# Fitting a nanobody to the helices of a DUF2019 protein

How can a nanobody cover a surface where greasy side chains lie among lysines and asparagines? Burying the former is generally favorable, but burying the latter costs them their water. This is the problem posed by the DUF2019 domain-containing protein from Marmoricola sp. OAE513. The structures here are computed, and every change in binding is a prediction rather than a measurement.

Target sequence: MNADVERTLARYRDKAEAHAPLTTDHVRKANRLFKAMHQLAKELRSTEEGRAALLTMLDHPLPGVRMNAAAECLPFAPDAAVPVIEAIEQLGVFESLSAKYTLIGYRNGTLNMDW

Starting nanobody: EVQLVESGGGQVETGGSLRLSCQASGSTSLIYFRAWFRQRPGKEREFVATIDGNETSTTYGSSVKGRFTISRDNAKSTVYLQMNSLKPEDTAVYYCYANVFGLQSWGQGTQVTVSS

In silico complex, binder last:
Amino acid sequence: MNADVERTLARYRDKAEAHAPLTTDHVRKANRLFKAMHQLAKELRSTEEGRAALLTMLDHPLPGVRMNAAAECLPFAPDAAVPVIEAIEQLGVFESLSAKYTLIGYRNGTLNMDW
Amino acid sequence: EVQLVESGGGQVETGGSLRLSCQASGSTSLIYFRAWFRQRPGKEREFVATIDGNETSTTYGSSVKGRFTISRDNAKSTVYLQMNSLKPEDTAVYYCYANVFGLQSWGQGTQVTVSS
């Protein structure tokens, strides 16, 4: 793995792990982490090696990490991402709301992951 | 940014009805979904209802399903929560929520008090 890709993936992972346990009481921190994660994910998606690196996050033990990674993978690997999001939707947790509406947007063509 | 302002809270008797409103302003075209949450005294915020931007899909918490209805008026950028058959356990601060690309936006809350 390219050293720059490894570094970018590690930064994404660290932020995703910090973001996943945050509740509704930490909105500013959660939003700051989410924005940083999204920029790193866009950077990873820009190369074949980075896309492969991001896919390794789809089996992370935390549902919040899996959800965020799967949403970022939808533009290039829906066959891998959709089942992960569907499973999270069925968990009945807070992330399940985002999973539901992410899938609706993906399926009807309104999802924008390039913001 | 998206700003959210709730209104319509107040006091009502058990069995009564109340309608909450949440008006959004700012970059509202990018909202993935809108929702209501509530916080009972001494409890964590809990999910009440969601609606997507195209109003084709809704979800309700089990304690309110069949009694509460979420709806929207896109021309006014406003989401409503119709609360029927209210019970004392529905007493809470109700918060409007918007999801913008996965970012959270919250209103300041409106108090609903259901007296016996």
């Amino acid at each position: 793995m390219n050293a720059d890709v490894e570094r970018t993936l590690a930064r994404y992972r660290d932020k995703a792990e910090a973001h996943a346990p945050l509740t509704t009481d930490h909105v500013r921190k959660a939003n700051r982490l989410f924005k940083a994660m999204h920029q790193l994910a866009k950077e990873l998606r820009s190369t074949e090696e980075g896309r492969a690196a991001l896919l390794t996050m789809l089996d992370h033990p935390l549902p919040g990490v899996r959800m965020n990674a799967a949403a970022e993978c939808l533009p290039f690997a829906p066959d891998a991402a959709v089942p992960v999001i569907e499973a999270i939707e069925q968990l009945g947790v807070f992330e399940s709301l985002s999973a539901k509406y992410t899938l609706i947007g993906y399926r009807n063509g309104t999802l924008n992951m390039d913001w | 940014e998206v700003q959210l302002v709730e209104s319509g809270g107040g006091q009502v008797e058990t069995g009564g009805s109340l309608r909450l409103s949440c008006q959004a302003s700012g970059s509202t075209s990018l909202i993935y979904f809108r929702a209501w949450f509530r916080q009972r005294p001494g409890k964590e915020r809990e999910f009440v209802a969601t609606i997507d931007g195209n109003e084709t899909s809704t979800t309700y918490g089990s304690s309110v399903k069949g009694r509460f209805t979420i709806s929207r008026d896109n021309a006014k950028s406003t989401v409503y929560l119709q609360m029927n058959s209210l019970k004392p356990e529905d007493t809470a601060v109700y918060y409007c929520y918007a999801n913008v690309f996965g970012l959270q936006s919250w209103g300041q809350g409106t108090q609903v008090t259901v007296s016996s």

Numbering runs sequentially along each chain, not by an antibody scheme. Residues belong to the binder unless marked as the target's. In the starting model, CDR1 and CDR2 gather around target L97, K100 and Y101, while CDR3 reaches target N31, F34, K35 and W115. Each mutant is compared with the parent sequence, meaning the best design so far.

## I51L and T58E

What happens when two CDR2 residues change? I51 grazes target Y101, and the backbone of T58 hydrogen-bonds to target K100.

Result: Predicted binding is essentially unchanged, so the parent stays. L51 and E58 make only glancing contacts, and T50 loses its hydrogen bond to target Y101. The new acid forms no salt bridge with the nearby lysine.

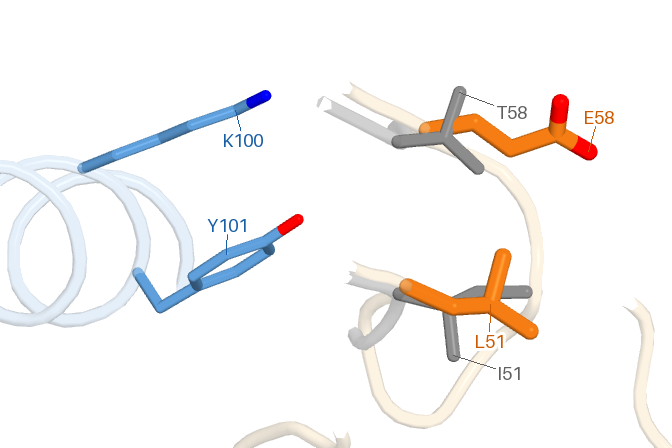
I51L and T58E near target K100 and Y101, with old side chains gray, new ones orange and target residues blue. The close-ups each come from a single predicted structure, whose polar contacts are dashed; a bond that most other predictions lack is treated as absent in the text.

## N54H and S57D

How do a histidine and an acid suit CDR2? N54 brushes target N108, while S57 hydrogen-bonds to target K100 and, through its backbone, Y101.

Result: This mutant is predicted to bind more tightly and becomes the parent. D57 forms a salt bridge with target K100, and H54 brushes target T110. Charge pairing may help, though either mutation could be responsible.

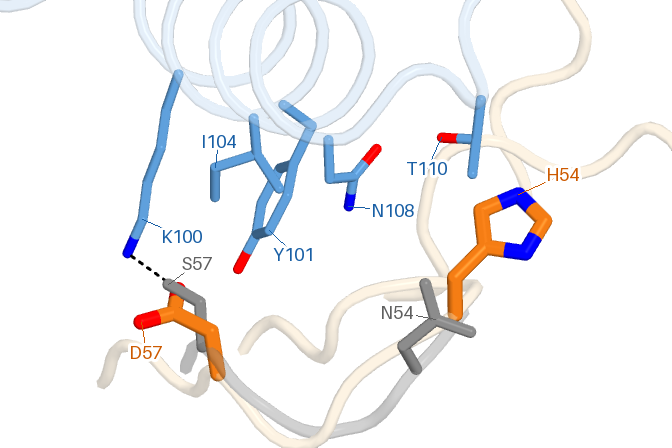
N54H and S57D with target K100, Y101, I104, N108 and T110.

## F33L and T58A

Can two side chains be trimmed? F33 in CDR1 rests against target L97 and Y101, and T58 now only skims target K100 and Y101.

Result: A much weaker binder is expected. L33 keeps the same partners, but A58 has no lasting contact and T50's hydrogen bond disappears. Despite a new salt bridge from E1 to target K35, leucine may be a poor substitute for a flat ring.

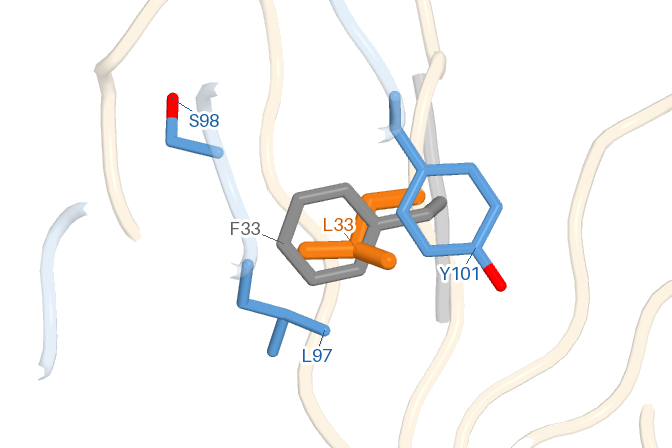
F33L beside target L97, S98 and Y101.

## F33W and D57E

What about enlarging two side chains? F33 lies on target L97 and Y101, and D57 pairs with target K100.

Result: The prediction hardly moves, and the parent is retained. W33 keeps both contacts, while E57 trades the salt bridge for packing on target I104. A larger ring seems tolerable, and the bridge may be dispensable.

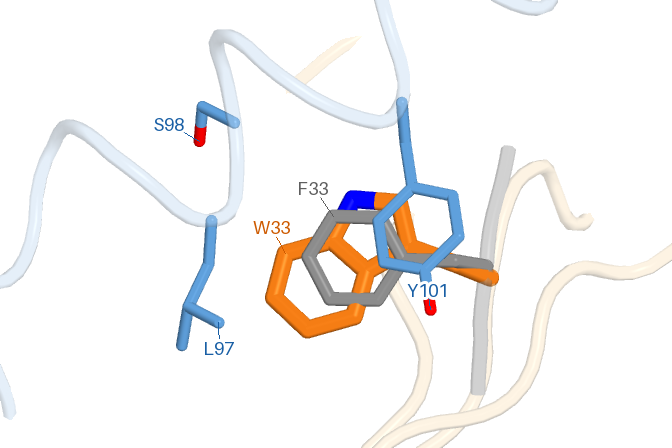
F33W beside target L97, S98 and Y101.

## D52F and Y97D

What if CDR2 gains a ring while CDR3 loses one? D52 sits against target Y101, and Y97 grazes target F94.

Result: The mutant is predicted to bind far more weakly, with no reliable pose. Crowding at 52 or charge near target F94 could be the cause, but there are no dependable contacts to check.

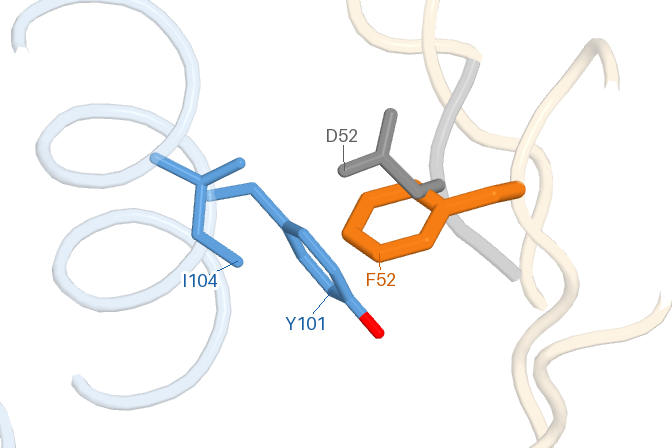
D52F near target Y101 and I104.

## F33K and L103I

How do a lysine and a leucine isomer fare? F33 covers target L97 and Y101, while L103 in CDR3 nestles among target N31, F34, K35 and W115.

Result: Predicted binding falls steeply, and the model cannot place the nanobody with confidence. Lysine would bring charge to a greasy patch, and isoleucine branches closer to the backbone; either might disrupt the fit.

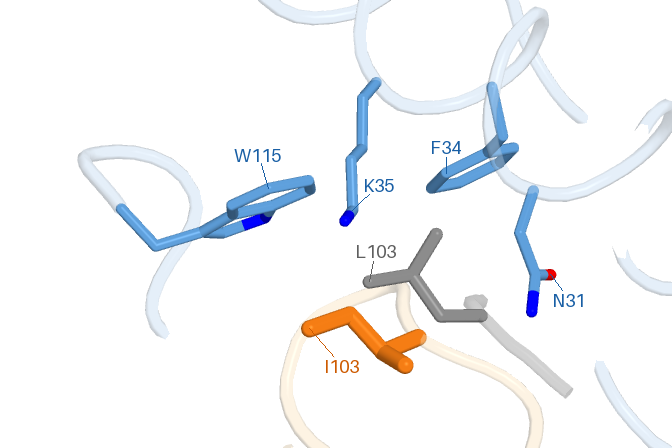
L103I with target N31, F34, K35 and W115, the mutant overlaid on the parent's pose.

## Y97N and N99G

Do light CDR3 contacts matter? Y97 just reaches target F94, and N99 just reaches target S98.

Result: This is expected to be a far weaker binder. Neither replacement holds a steady contact. F101 leaves target W115 for target F34, A71 and E72, and Q104 loses target T23 and V27, suggesting that the original pair helps shape the loop.

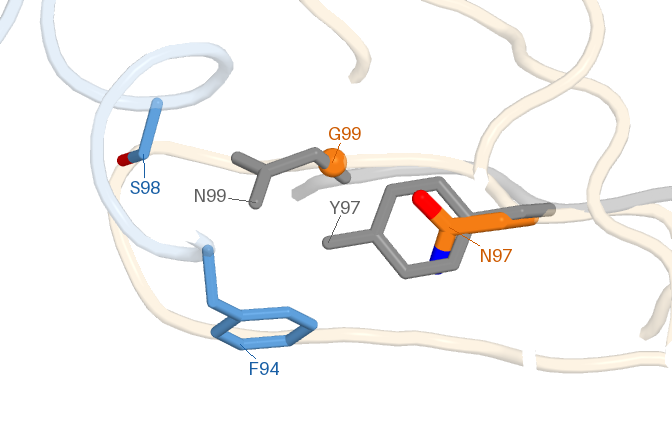
Y97N and N99G near target F94 and S98.

## L30D

What does an acid do at CDR1 position 30? L30 has no sustained contact with the target.

Result: The mutant is expected to be a stronger binder and is the new parent. D30 makes no steady contact either, so the contacts do not explain the gain.

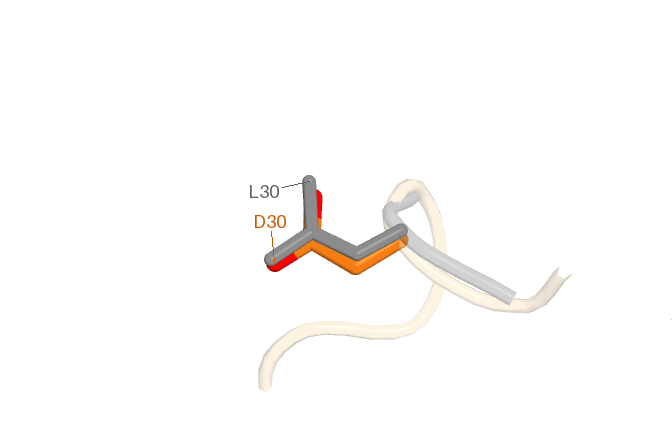
L30D, with no target residue close enough to draw.

## F33R and G102P

Can the loops take arginine and proline? F33 contacts target L97 and Y101, and G102 in CDR3 skims target F34.

Result: Much weaker binding is predicted, without a trustworthy pose. Arginine may be too polar for this patch, or proline may restrict a backbone that needs glycine's freedom.

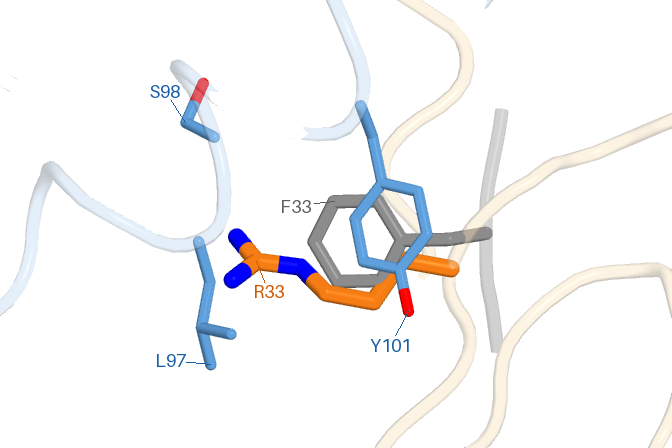
F33R near target L97, S98 and Y101.

## T50D and L103Y

What follows from adding an acid and a ring? T50 in CDR2 lies against target L97 and Y101, hydrogen-bonding to the latter. L103 meets target N31, F34, K35 and W115.

Result: The mutant is predicted to bind much more weakly. Both replacements keep their partners, and D50 gains a salt bridge to target K100, but D57 loses its own and F101 leaves target N112. Burying an acid or accommodating tyrosine may be costly.

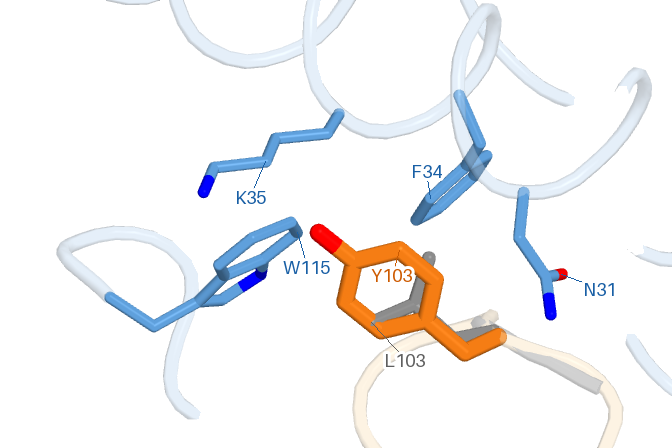
L103Y among target N31, F34, K35 and W115.

## T50Y

Is there room for a ring at 50? The threonine touches target L97 and hydrogen-bonds to target Y101.

Result: A far weaker binder is expected. Y50 retains only target L97. Y32 gains contact with target Y101, but hydrogen bonds from Y32 and T59 vanish, as does F47's contact with target L97. The bulk probably displaces its neighbors.

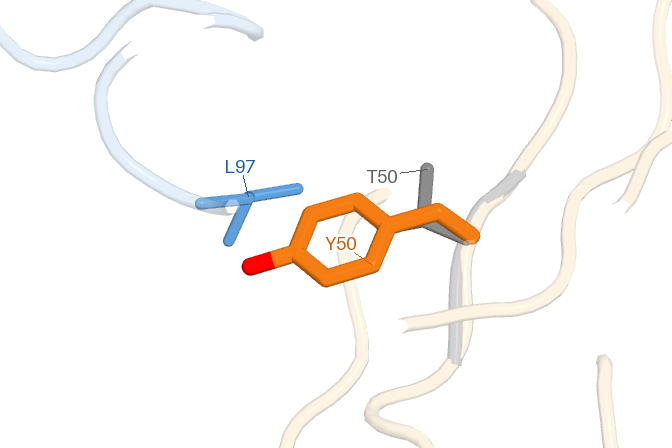
T50Y beside target L97, with the old binder overlaid on the new pose.

## D52E and G102L

How does the interface respond to extra length? D52 abuts target Y101, and G102 lightly meets target F34.

Result: Predicted binding weakens sharply. E52 stays on target Y101 and L102 reaches target F34 and N68, but L103 loses target W115 and Y32 loses its hydrogen bond to target N112. The added contacts may come at the expense of better ones.

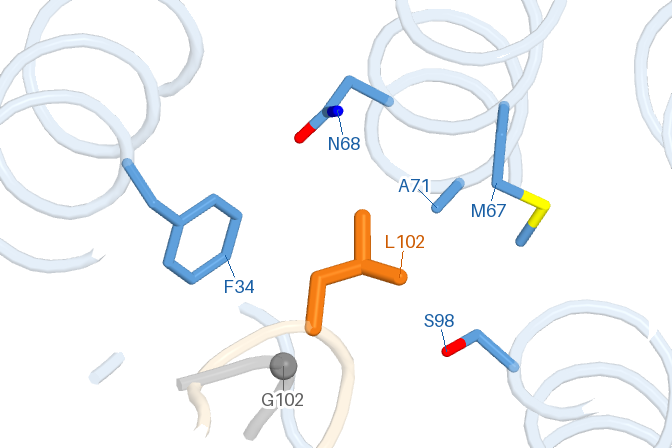
G102L with target F34, M67, N68, A71 and S98.

## F33Y and L103Q

Do polar groups suit these positions? F33 leans on target L97 and Y101, and L103 on target N31, F34, K35 and W115.

Result: This mutant is expected to be a much weaker binder. The pose shifts, and Y33 adds a hydrogen bond to target S98, but Q103 keeps only target W115 and T50 leaves target Y101. New polar contacts apparently cannot repay the lost packing.

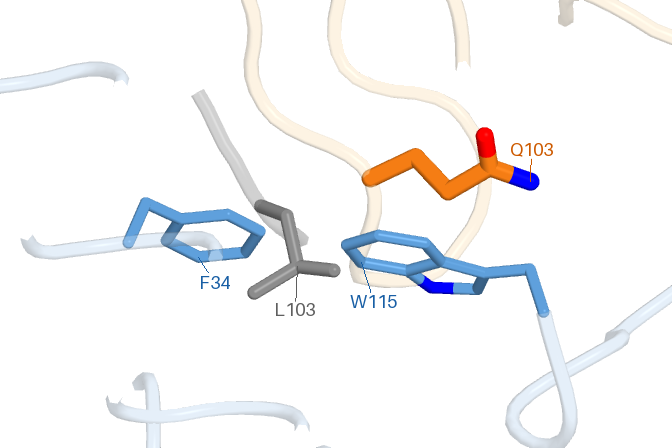
L103Q near target F34 and W115, with the old binder overlaid on the new pose.

## F101I

Does CDR3 position 101 need a ring? F101 lies against target N112 and W115.

Result: The mutant is predicted to bind more weakly. I101 touches only target W115, and probably covers its flat face less well than a ring does.

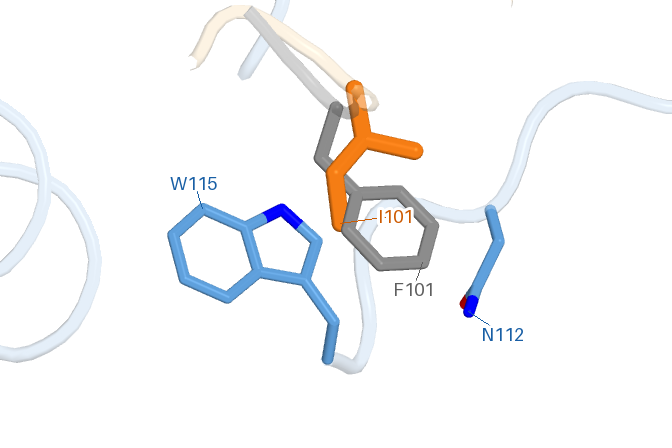
F101I beside target N112 and W115.

## I51N and G102N

What do asparagines bring to two light contacts? I51 grazes target Y101, and G102 grazes target F34.

Result: A weaker binder is expected. N51 remains marginal, while N102 presses on target F34. The cost could lie in losing glycine's flexibility or isoleucine's support of the fold.

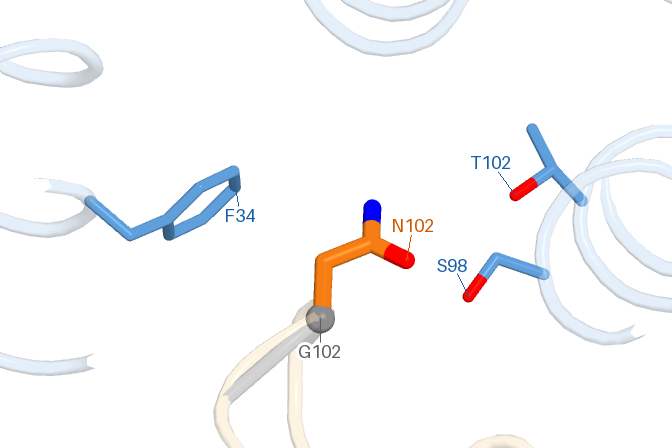
G102N near target F34, S98 and T102.

## L103H

Can histidine stand in for leucine? L103 sits among target N31, F34, K35 and W115.

Result: Far weaker binding is predicted. H103 keeps only target N31, and Q104 loses target V27. This lone mutation suggests that leucine's greasy surface and shape matter here.

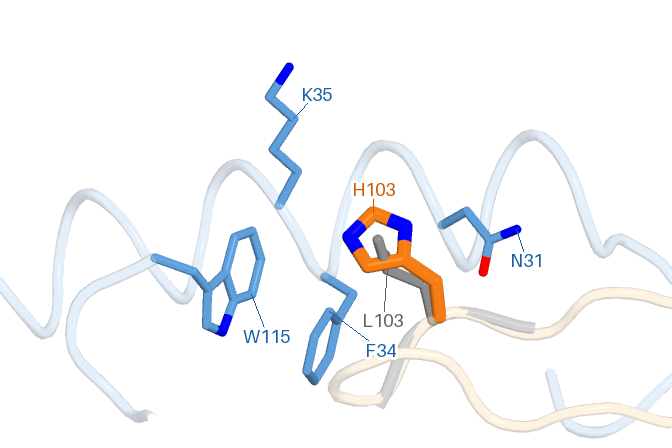
L103H with target N31, F34, K35 and W115.

## F101W

What does a broader ring do at 101? F101 contacts target N112 and W115.

Result: Binding is predicted to stay about level, and the parent is kept. Like isoleucine, W101 touches only target W115, yet it fares better, which points to aromatic contact mattering more than reaching target N112.

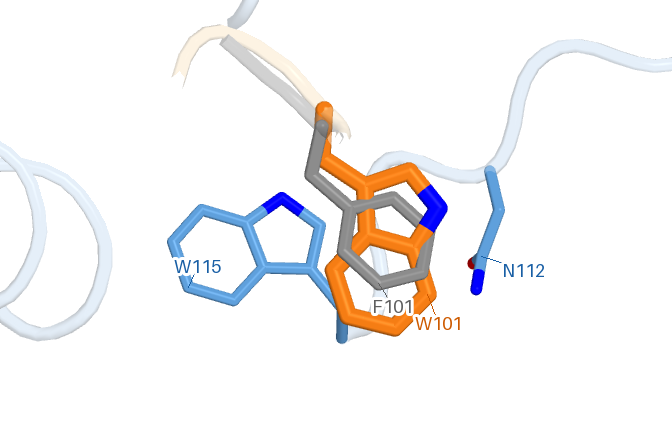
F101W beside target N112 and W115.

## D52A and E55A

What happens when CDR2 sheds two acids? D52 rests on target Y101, and E55 brushes target N108.

Result: The mutant is predicted to bind more tightly and takes over as parent. A52 keeps target Y101, A55 skims target I104 and N108, and H54 settles onto target T110. Both D57 and T59 lose their bonds to target K100. Removing unpaired charges may make burial cheaper, though the two mutations cannot be separated.

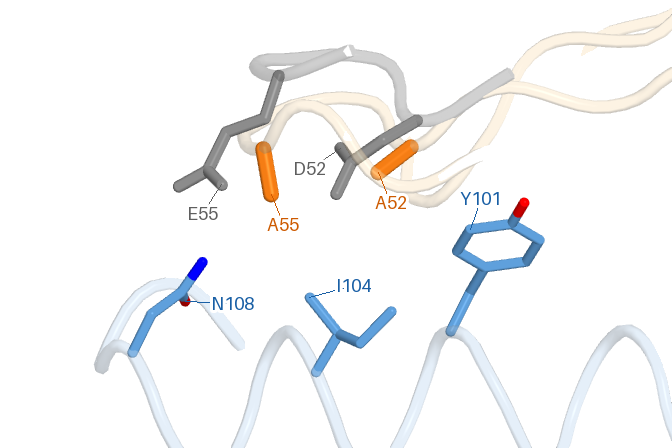
D52A and E55A with target Y101, I104 and N108.

## A52I and G102L

Can two small residues become larger and greasier? A52 touches target Y101, and G102 just reaches target F34.

Result: A much weaker binder is expected, so the parent stands. I52 adds target I104, and L102 meets target F34, T102 and M113. However, the pose shifts, breaking hydrogen bonds from T50 to target Y101 and from Y32 to target N112. Crowding is a plausible cause.

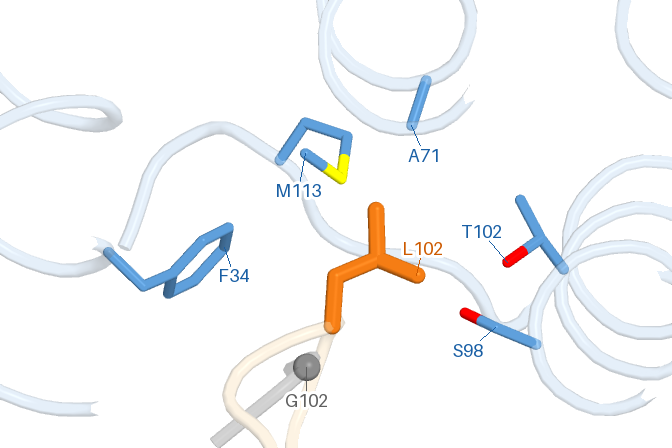
G102L with target F34, A71, S98, T102 and M113.

## What does this target want from a binder?

The best design carries L30D, D52A, N54H, E55A and S57D. It has a confidently modelled interface and is predicted to bind far more tightly than the starting nanobody.

Final sequence: EVQLVESGGGQVETGGSLRLSCQASGSTSDIYFRAWFRQRPGKEREFVATIAGHATDTTYGSSVKGRFTISRDNAKSTVYLQMNSLKPEDTAVYYCYANVFGLQSWGQGTQVTVSS

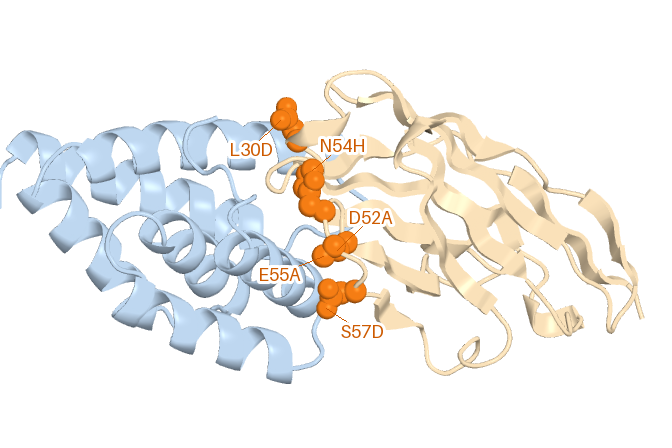
The final complex, with the target pale blue, the binder pale orange and the changed side chains as orange spheres.

The predictions favor an uncharged aromatic, phenylalanine or perhaps tryptophan, at 33 against target L97 and Y101. Beside it they favor a small, hydrogen-bonding threonine at 50. In CDR3 they favor a ring at 101 against target W115, and leucine at 103 among target N31, F34, K35 and W115. Y32, F37, Q104 and W106 complete the modelled interface but are never varied.

In CDR2, the preferred design combines alanines at 52 and 55 with H54 on target T110 and D57 on target I104, and needs no salt bridge to target K100. D30 is favored for reasons the contacts do not reveal.

The predictions argue against bulk at 50 and histidine at 103. Less certainly, because the mutations come in pairs, they discourage positive charge at 33, larger residues at 52, and replacing Y97, N99 or G102. Extra contacts are of little predicted value when they disturb the packing already in place.